# Antibody Fv edits against an SRPBCC family protein

Target, an SRPBCC family protein: MPRVERKIEIDAARGNVFEILDDTHMGPKWNLAATEVNEISEGKFAVKSTVGDFTTIRTETIENEKISLKIEGGIFTSMGYILTPKGDKVEATIWGEFDDEKNEKLLLKAGEILLESLKRYAEFLEVGGNPEDFNKKQITVAP

Starting Fv: VH: EVQLLESGGDLIQPGGSLRLSCAASGVNIGDISLSWVRQAPGKGLEWVSIIDYDGKIYYADSVKGRFTISRDNSKNTLYLQMHSLRAEDTAVYYCARYKRLSGFKVWGKGTTVTVSS VL: DIVMTQSPSFLSASVGDRVTITCRASQGIGARLAWYQQKPGKAPKLLIQAASLLRSGVPSRFSGSGSGTEFTLTISSLQPEDFATYYCQQNKGYPLTFGQGTKVEIK

Modelled complex:
Amino acid sequence: MPRVERKIEIDAARGNVFEILDDTHMGPKWNLAATEVNEISEGKFAVKSTVGDFTTIRTETIENEKISLKIEGGIFTSMGYILTPKGDKVEATIWGEFDDEKNEKLLLKAGEILLESLKRYAEFLEVGGNPEDFNKKQITVAP
Amino acid sequence: EVQLLESGGDLIQPGGSLRLSCAASGVNIGDISLSWVRQAPGKGLEWVSIIDYDGKIYYADSVKGRFTISRDNSKNTLYLQMHSLRAEDTAVYYCARYKRLSGFKVWGKGTTVTVSS
Amino acid sequence: DIVMTQSPSFLSASVGDRVTITCRASQGIGARLAWYQQKPGKAPKLLIQAASLLRSGVPSRFSGSGSGTEFTLTISSLQPEDFATYYCQQNKGYPLTFGQGTKVEIK
Repeated sequence: MPRVERKIEIDAARGNVFEILDDTHMGPKWNLAATEVNEISEGKFAVKSTVGDFTTIRTETIENEKISLKIEGGIFTSMGYILTPKGDKVEATIWGEFDDEKNEKLLLKAGEILLESLKRYAEFLEVGGNPEDFNKKQITVAP
Repeated sequence: EVQLLESGGDLIQPGGSLRLSCAASGVNIGDISLSWVRQAPGKGLEWVSIIDYDGKIYYADSVKGRFTISRDNSKNTLYLQMHSLRAEDTAVYYCARYKRLSGFKVWGKGTTVTVSS
Repeated sequence: DIVMTQSPSFLSASVGDRVTITCRASQGIGARLAWYQQKPGKAPKLLIQAASLLRSGVPSRFSGSGSGTEFTLTISSLQPEDFATYYCQQNKGYPLTFGQGTKVEIK
């Protein structure tokens, strides 16, 4: 099964980054790839996103380390996050599995956007930023 | 789903000792931050102590030197060992899961400690 | 220590009323503030995290605002199940501290 993976280094506490990812309801607040998230049942969410509409189902949670999701109805079948300590910082990895290889480039880009969103939000909160002041659409791309 | 259940509350005389337990399910307690929060009758909430997921321990000044927080990962249980109990320690003691960005997300039902002559 | 002061300590209101509770921190805490609801004989329940973010399952009539030292909890149209005591709590630093509470009673 085809798989994509992206990584980013975040200057924030691993537990705080995990808390952001774990709070599925708050995804649209920070994640530029997500526009709407609604709970269907415990651990099951309907998501409207830049890569289409789908349902997420939480399949594995390892506190502060890992979240895995099954995907229904979208262009991919599963995804997840891995948090790896890097001294005072954390490396966040996003991965996705999908059937149709034509979707690889789209999913790679969505993963990059998600990780940049996560980094900006986590670092903003780390210094005491108010979530109401966060503008997720201000994505910085390195030259 | 994380659930917390406290036990060990009792009626005790001033100067006595008591150990509270908080049994956790749905998570390994070594992976989370757990706290004791108490509430005296008719009064507000008071934080007592915490053991963070990385093992760091903190106490409120009012209990420092008298109370010891600990955990037993093999029993998935948090403890609060209380010594030199005073009337002002009379309260419902809650076990609560702490998250640094959120606060106390999960609470037990509480256990009642009464310190009275 | 960061002292949290709630106002009012007590209010009487009717169903449908707009209710506002304020919380002041003795020093800046950014948005590191939570609001809890507690009904008699029950454990507290987290309503709002990070000053303004509603927890999953909390009715949209609840809202929070503020940053730094001044914060508010608003109930836009009070319902019968909202009669309770409300607490703010700073989570910027240890010791973690709560406001003294605000009891909301039926008029």

All structures and binding effects described here were computed rather than measured, and however plausible, they remain predictions.

## CDR-L1 and the heavy-chain loops

The first candidate, L:R32F/L:G93A, scored above the starting design and became the baseline. (H: and L: mark the binder's heavy and light chains, each numbered sequentially; unprefixed residues are the target's.) In CDR-L1, L:Arg32 had hydrogen-bonded to the Leu125 backbone, whereas L:Phe32 lay against Glu126 and Gly128. Position L:93 made no lasting contact before or after. Elsewhere, L:Ala31 gained a backbone hydrogen bond with Gly128, and H:Tyr53 and H:Asp54 engaged Arg14, while contacts with Asp23 and His25 were lost. The ring may have helped the Fv settle differently, but neither edit was tested alone.

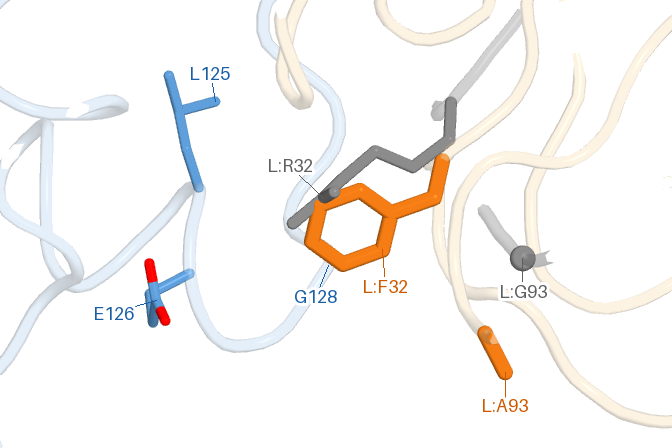
L:R32F/L:G93A is shown with Leu125, Glu126 and Gly128, with old side chains in gray, new ones in orange and target residues in blue. Each close-up shows one of several predicted models, with close polar atoms joined by dashes; the description keeps to bonds found in a majority of the models.

H:D31Y/H:L101W was computed to be strongly unfavorable, and the complex could not be modelled reliably. In the baseline, H:Asp31 of CDR-H1 bonded to Asn64 through its backbone. H:Leu101 of CDR-H3 nestled among Asn16, Glu19, Ile20 and Leu125, with a backbone hydrogen bond to Glu19. Tryptophan may have been too bulky for that space, although the tyrosine could also have contributed.

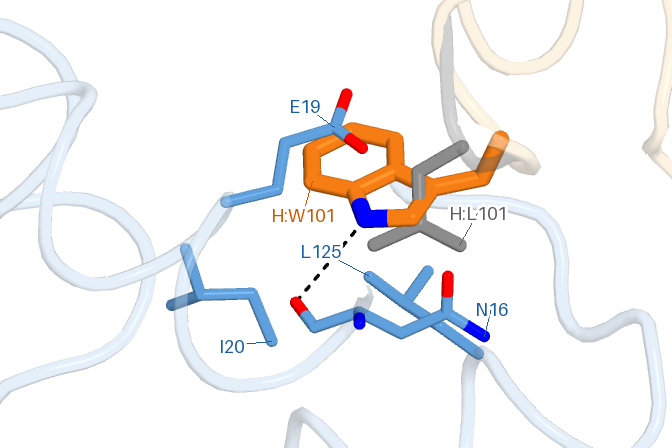
H:L101W is shown with Asn16, Glu19, Ile20 and Leu125.

H:Y53I/L:A51W scored far below the baseline and gave no dependable binding geometry. H:Tyr53, in CDR-H2, had rested against Arg14, Gly15 and Asn64 and hydrogen-bonded to the Gly15 backbone. Glycine leaves the main chain exposed, which suits a flat ring better than a branched isoleucine. The edit in CDR-L2 was another possible cause, since it put a large indole where L:Ala51 had only grazed Asn130.

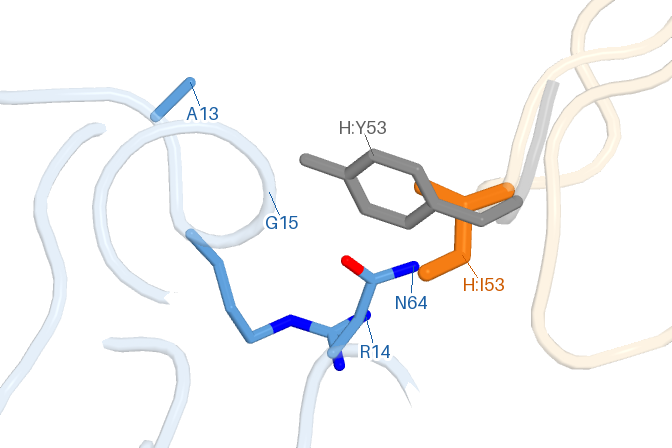
H:Y53I, overlaid on the baseline pose, is shown with Ala13, Arg14, Gly15 and Asn64.

With H:D31S/H:Y53V/H:L101V, the modelled interaction became much weaker and the placement of the Fv was uncertain. All three side chains shrank. Valine could offer neither the ring and hydroxyl that H:Tyr53 presented to Gly15 nor the reach of H:Leu101 toward Ile20 and Leu125. These losses probably mattered more than the serine, since H:Asp31 bonded to Asn64 through its backbone.

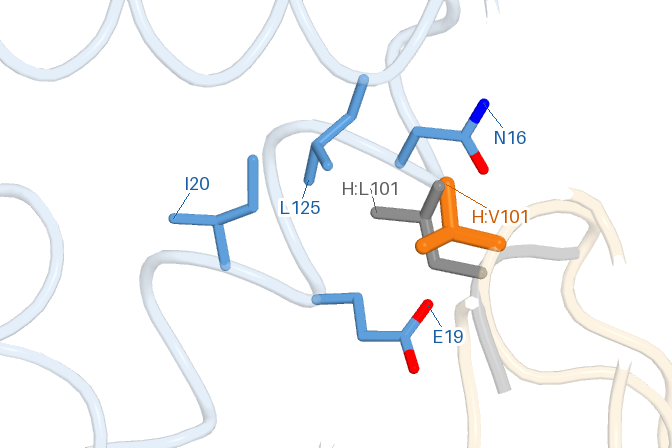
H:L101V is shown with Asn16, Glu19, Ile20 and Leu125.

## CDR-H3 and the acidic patch

H:D54E/H:K99R was computed to be favorable, and both edits entered the baseline. Like the lysine before it, H:Arg99 lay against Glu19 and formed salt bridges with Asp22 and Glu63. In CDR-H2, H:Glu54 only brushed Arg14, with which the aspartate had formed a salt bridge. The contacts alone therefore did not explain the gain. Arginine's broad guanidinium group may have spanned the carboxylates better than lysine's amine.

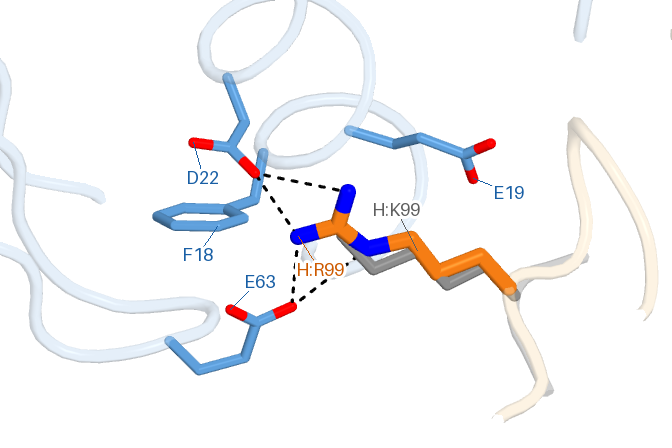
H:K99R is shown with Phe18, Glu19, Asp22 and Glu63.

H:R97W/H:L101Y/L:A51S scored below the new baseline. H:Trp97 still touched Glu63 but could not keep the arginine's salt bridge. H:Tyr101 preserved the leucine's contacts and added a hydrogen bond to Glu126, while L:Ser51 stayed as marginal to Asn130 as alanine had been. Removing a positive charge from this acidic surface was a plausible cost, though the tyrosine could not be cleared.

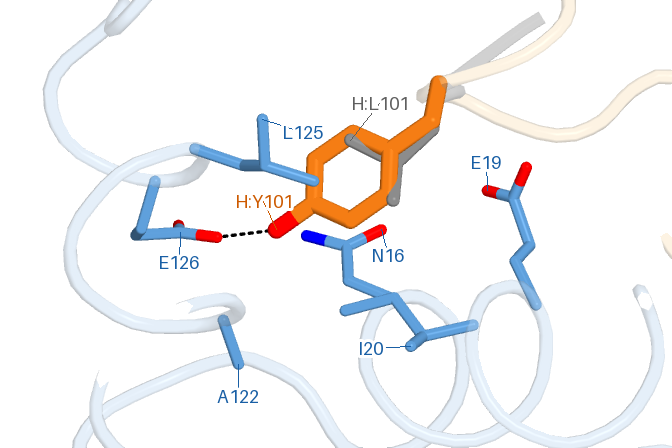
H:L101Y is shown with Asn16, Glu19, Ile20, Ala122, Leu125 and Glu126.

## The light-chain contacts and neighboring loops

The modelled interaction weakened with H:G30A/H:K56D/L:F32Q. L:Gln32 lost the phenylalanine's contact with Gly128 and found no steady partner. Neither H:30 in CDR-H1 nor H:56 in CDR-H2 held a persistent target contact before or after. The missing ring was the visible change, but restricting a flexible glycine or reversing a charge could have acted indirectly.

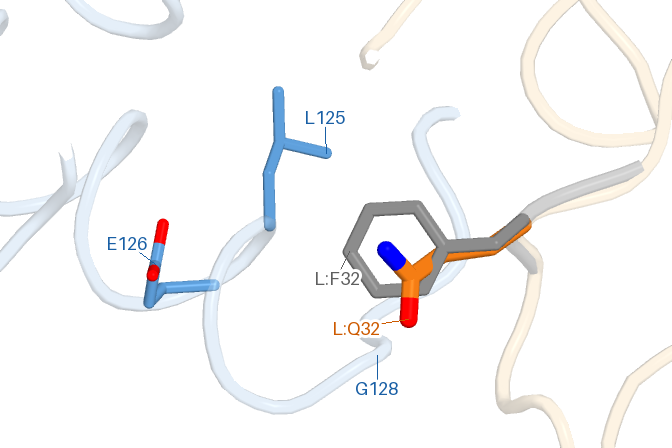
L:F32Q is shown with Leu125, Glu126 and Gly128.

L:A50V/L:S52A/L:L53R, all in CDR-L2, scored about level with the baseline and was not retained. L:Val50 kept the contact with Pro131. L:Ala52 lost the serine's hydrogen bond to Asn130 and most of its contact with Glu132. L:Arg53 stayed against Met26 but exchanged contact with Pro131 for a salt bridge to Asp23. Elsewhere, H:Arg100 engaged Asn16 and Glu19, while H:Asp31 moved off Glu63 and L:Phe32 off Gly128. Gains and losses appeared to cancel.

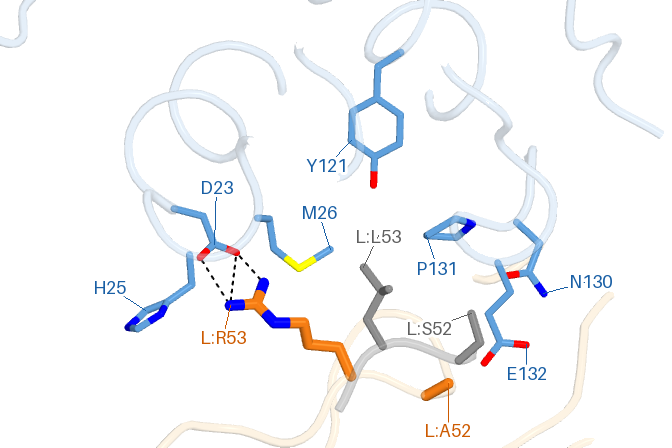
L:L53R/L:S52A is shown with Asp23, Met26, Asn130, Pro131 and Glu132.

H:L101Y/L:F32L was computed to be unfavorable. H:Tyr101 again kept the leucine's contacts and bonded to Glu126, whereas L:Leu32 no longer reached Gly128. New contacts from H:Arg99 to Asp22, H:Arg100 to Glu19 and L:Gln49 to Asp23 did not compensate. Both candidates with H:Tyr101 had thus fallen short despite the added hydrogen bond, hinting that leucine fitted better, although the tyrosine was never isolated.

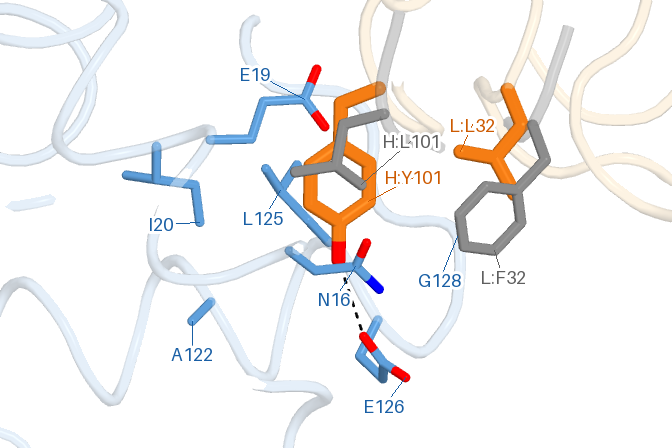
H:L101Y/L:F32L is shown with Asn16, Glu19, Ile20, Leu125, Glu126 and Gly128.

For H:R97I/H:L101S, the modelled interaction was far weaker, and no trustworthy complex emerged. Isoleucine could not reproduce the salt bridge from H:Arg97 to Glu63, and serine was too small and polar to replace H:Leu101 against Ile20 and Leu125. CDR-H3 had probably lost an electrostatic and a hydrophobic anchor together.

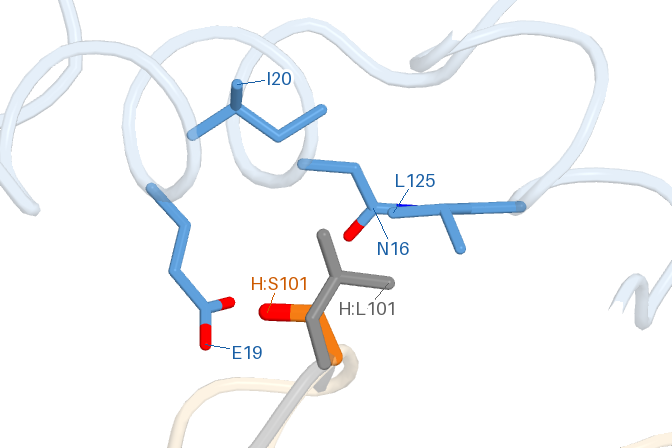
H:L101S, overlaid on the baseline pose, is shown with Asn16, Glu19, Ile20 and Leu125.

H:I29V/H:K105D/L:F32Q scored above the baseline and replaced it. None of the new side chains held a steady target contact. The contacts of L:Phe32 and L:Ala31 with Gly128 disappeared, as did that of H:Asp31 with Glu63, and L:Ser52 moved its hydrogen bond from Asn130 to Glu132. These changes did not account for the gain, which may have reflected indirect effects of H:Val29 on CDR-H1 or H:Asp105 on CDR-H3. Because L:F32Q had now appeared in both a favorable and an unfavorable candidate, its companion edits seemed to decide the outcome.

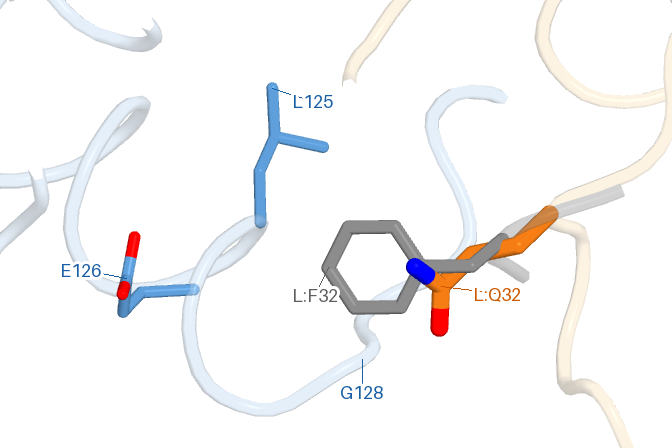
L:F32Q is shown beside Leu125, Glu126 and Gly128.

## The heavy chain around Gly15 and Glu63

H:Y53F/H:R100N was computed to be unfavorable against this baseline. H:Phe53 remained against Gly15 and Asn64 but lost the contact with Arg14 and, lacking a hydroxyl, the bond to the Gly15 backbone. H:Asn100 hydrogen-bonded to Asn16 and, through its backbone, to Glu19, both of which the arginine had only skimmed. L:Ser56 gained contact with His25, but H:Leu101 left Leu125 and L:Ser52 lost its bond to Glu132. The result suggested a role for the tyrosine hydroxyl, though a positive charge had also been removed.

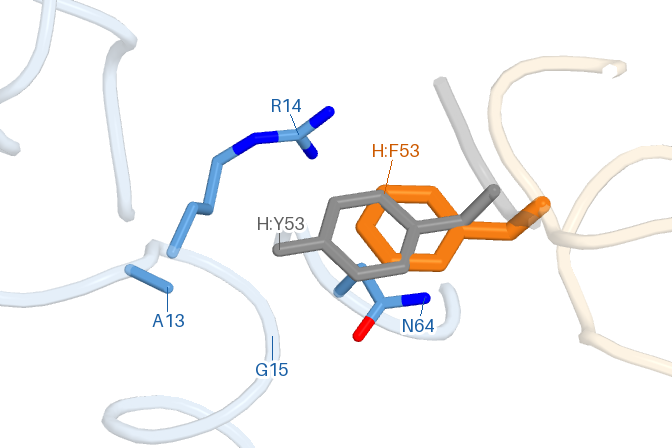
H:Y53F is shown with Ala13, Arg14, Gly15 and Asn64.

H:Y53S/H:R97K/H:R100E scored far below the baseline, with no well-defined docking arrangement. Serine kept a hydroxyl at H:53 but lacked the ring that carried it to Gly15. Lysine kept the charge at H:97, with less reach toward Glu63, and H:Glu100 introduced a negative charge near Glu19. Any of the three could have contributed.

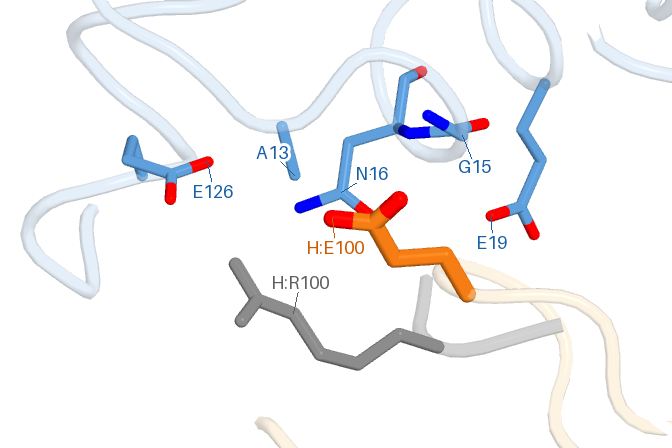
H:R100E, overlaid on the baseline pose, is shown with Ala13, Gly15, Asn16, Glu19 and Glu126.

H:D31K/H:R99Y made the modelled interaction much weaker. H:Lys31 kept the backbone bond to Asn64, touched Ile62 and formed a salt bridge with Glu65, and H:Val27 gained contact with Glu63. H:Tyr99 lay against Phe18 and Glu19, but the arginine's salt bridges to Asp22 and Glu63 were gone. H:Arg97 also lost its bridge to Glu63, and L:Ser52 its bond to Glu132. A new ion pair at the edge apparently could not replace the central network.

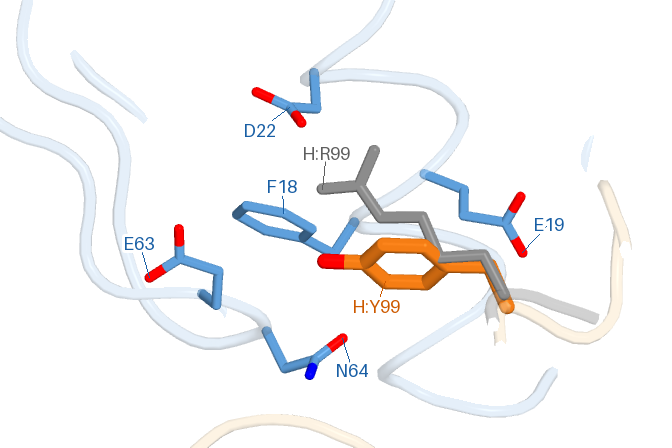
H:R99Y is shown with Phe18, Glu19, Asp22, Glu63 and Asn64.

H:I32H/H:R99H/L:A31H was computed to be highly unfavorable and left the binding mode unresolved. Histidine is shorter than arginine and mostly uncharged at neutral pH, so it was unlikely to sustain the bridges from H:99 to Asp22 and Glu63. The other imidazoles may have disturbed the fit of H:Ile32 against Glu63 and L:Ala31 against Asn130.

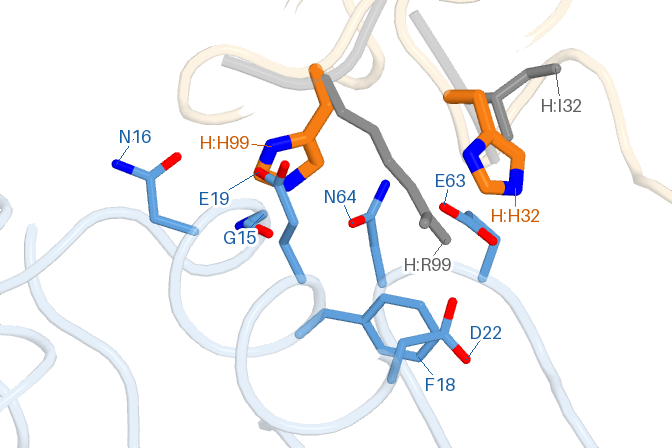
H:R99H/H:I32H, overlaid on the baseline pose, is shown with Phe18, Glu19, Asp22, Glu63 and Asn64.

The modelled interaction fell sharply with H:Y53Q/H:S102V, for which no reliable orientation was found. Glutamine could donate a hydrogen bond but lacked the tyrosine's rigid aromatic surface against Gly15. In CDR-H3, H:Ser102 had bonded to Glu19 through both backbone and side chain, and valine removed the hydroxyl needed for the latter.

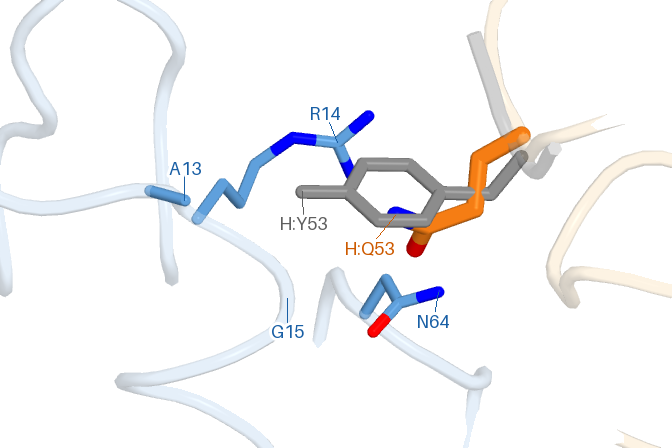
H:Y53Q, overlaid on the baseline pose, is shown with Ala13, Arg14, Gly15 and Asn64.

H:Y53Q/H:R100Y/L:S52Y also scored far below the baseline and could not be placed with confidence. Besides removing the ring at H:53, it took away a positive charge near Glu19 and put a bulky side chain where L:Ser52 had bonded to Glu132. H:Y53Q was common to this candidate and the previous one, making it a likely but unproven cause.

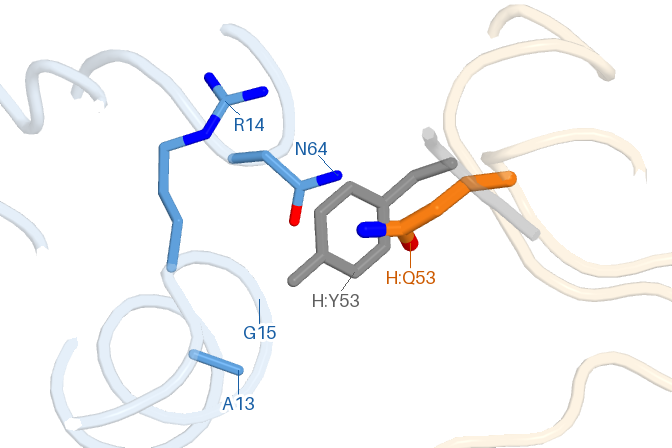
H:Y53Q is shown with Ala13, Arg14, Gly15 and Asn64.

## What the target wants from a binder

The best design carried H:I29V/H:D54E/H:K99R/H:K105D/L:R32Q/L:G93A and scored far above the start, with a confidently predicted interface.

Final Fv: VH: EVQLLESGGDLIQPGGSLRLSCAASGVNVGDISLSWVRQAPGKGLEWVSIIDYEGKIYYADSVKGRFTISRDNSKNTLYLQMHSLRAEDTAVYYCARYRRLSGFDVWGKGTTVTVSS VL: DIVMTQSPSFLSASVGDRVTITCRASQGIGAQLAWYQQKPGKAPKLLIQAASLLRSGVPSRFSGSGSGTEFTLTISSLQPEDFATYYCQQNKAYPLTFGQGTKVEIK

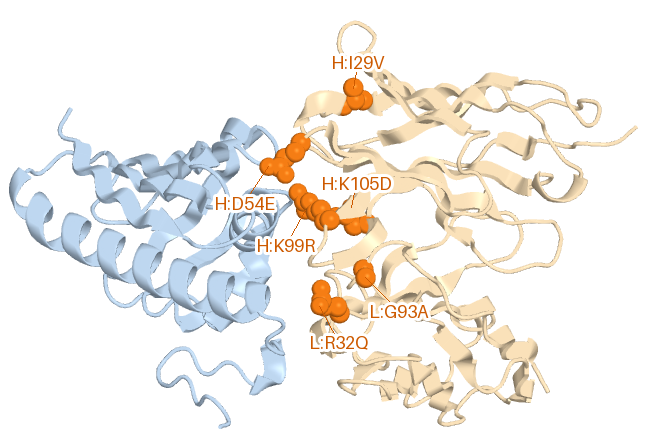
The final complex is shown with the target in pale blue, the binder in pale orange and side chains that differ from the start as orange spheres.

The predictions favored a positively charged CDR-H3 facing the target's acidic patch, with H:Arg97 paired to Glu63 and H:Arg99 spanning Asp22 and Glu63. They also favored a medium-sized aliphatic side chain, H:Leu101, against Ile20 and Leu125, and a small hydrogen-bond donor, H:Ser102, at Glu19. At H:53 they favored tyrosine, with its ring against the helix at Arg14 and Gly15 and its hydroxyl available to the backbone. Every candidate that replaced it scored lower, and far lower when the replacement was not aromatic.

H:Asp31 and H:Ile32 supported this core at Asn64 and Glu63. The light chain met Asn130, Pro131 and Glu132 with the small or aliphatic L:Ala31, L:Ala50, L:Ser52 and L:Leu53. That edge appeared more tolerant, accepting modest CDR-L2 changes and needing no direct contact from L:32.

The predictions argued against neutralizing H:97 or H:99, shrinking or enlarging H:101, and trading these central contacts for extra polar bonds at the rim. Because every candidate combined edits, these preferences remain inferences from recurring patterns.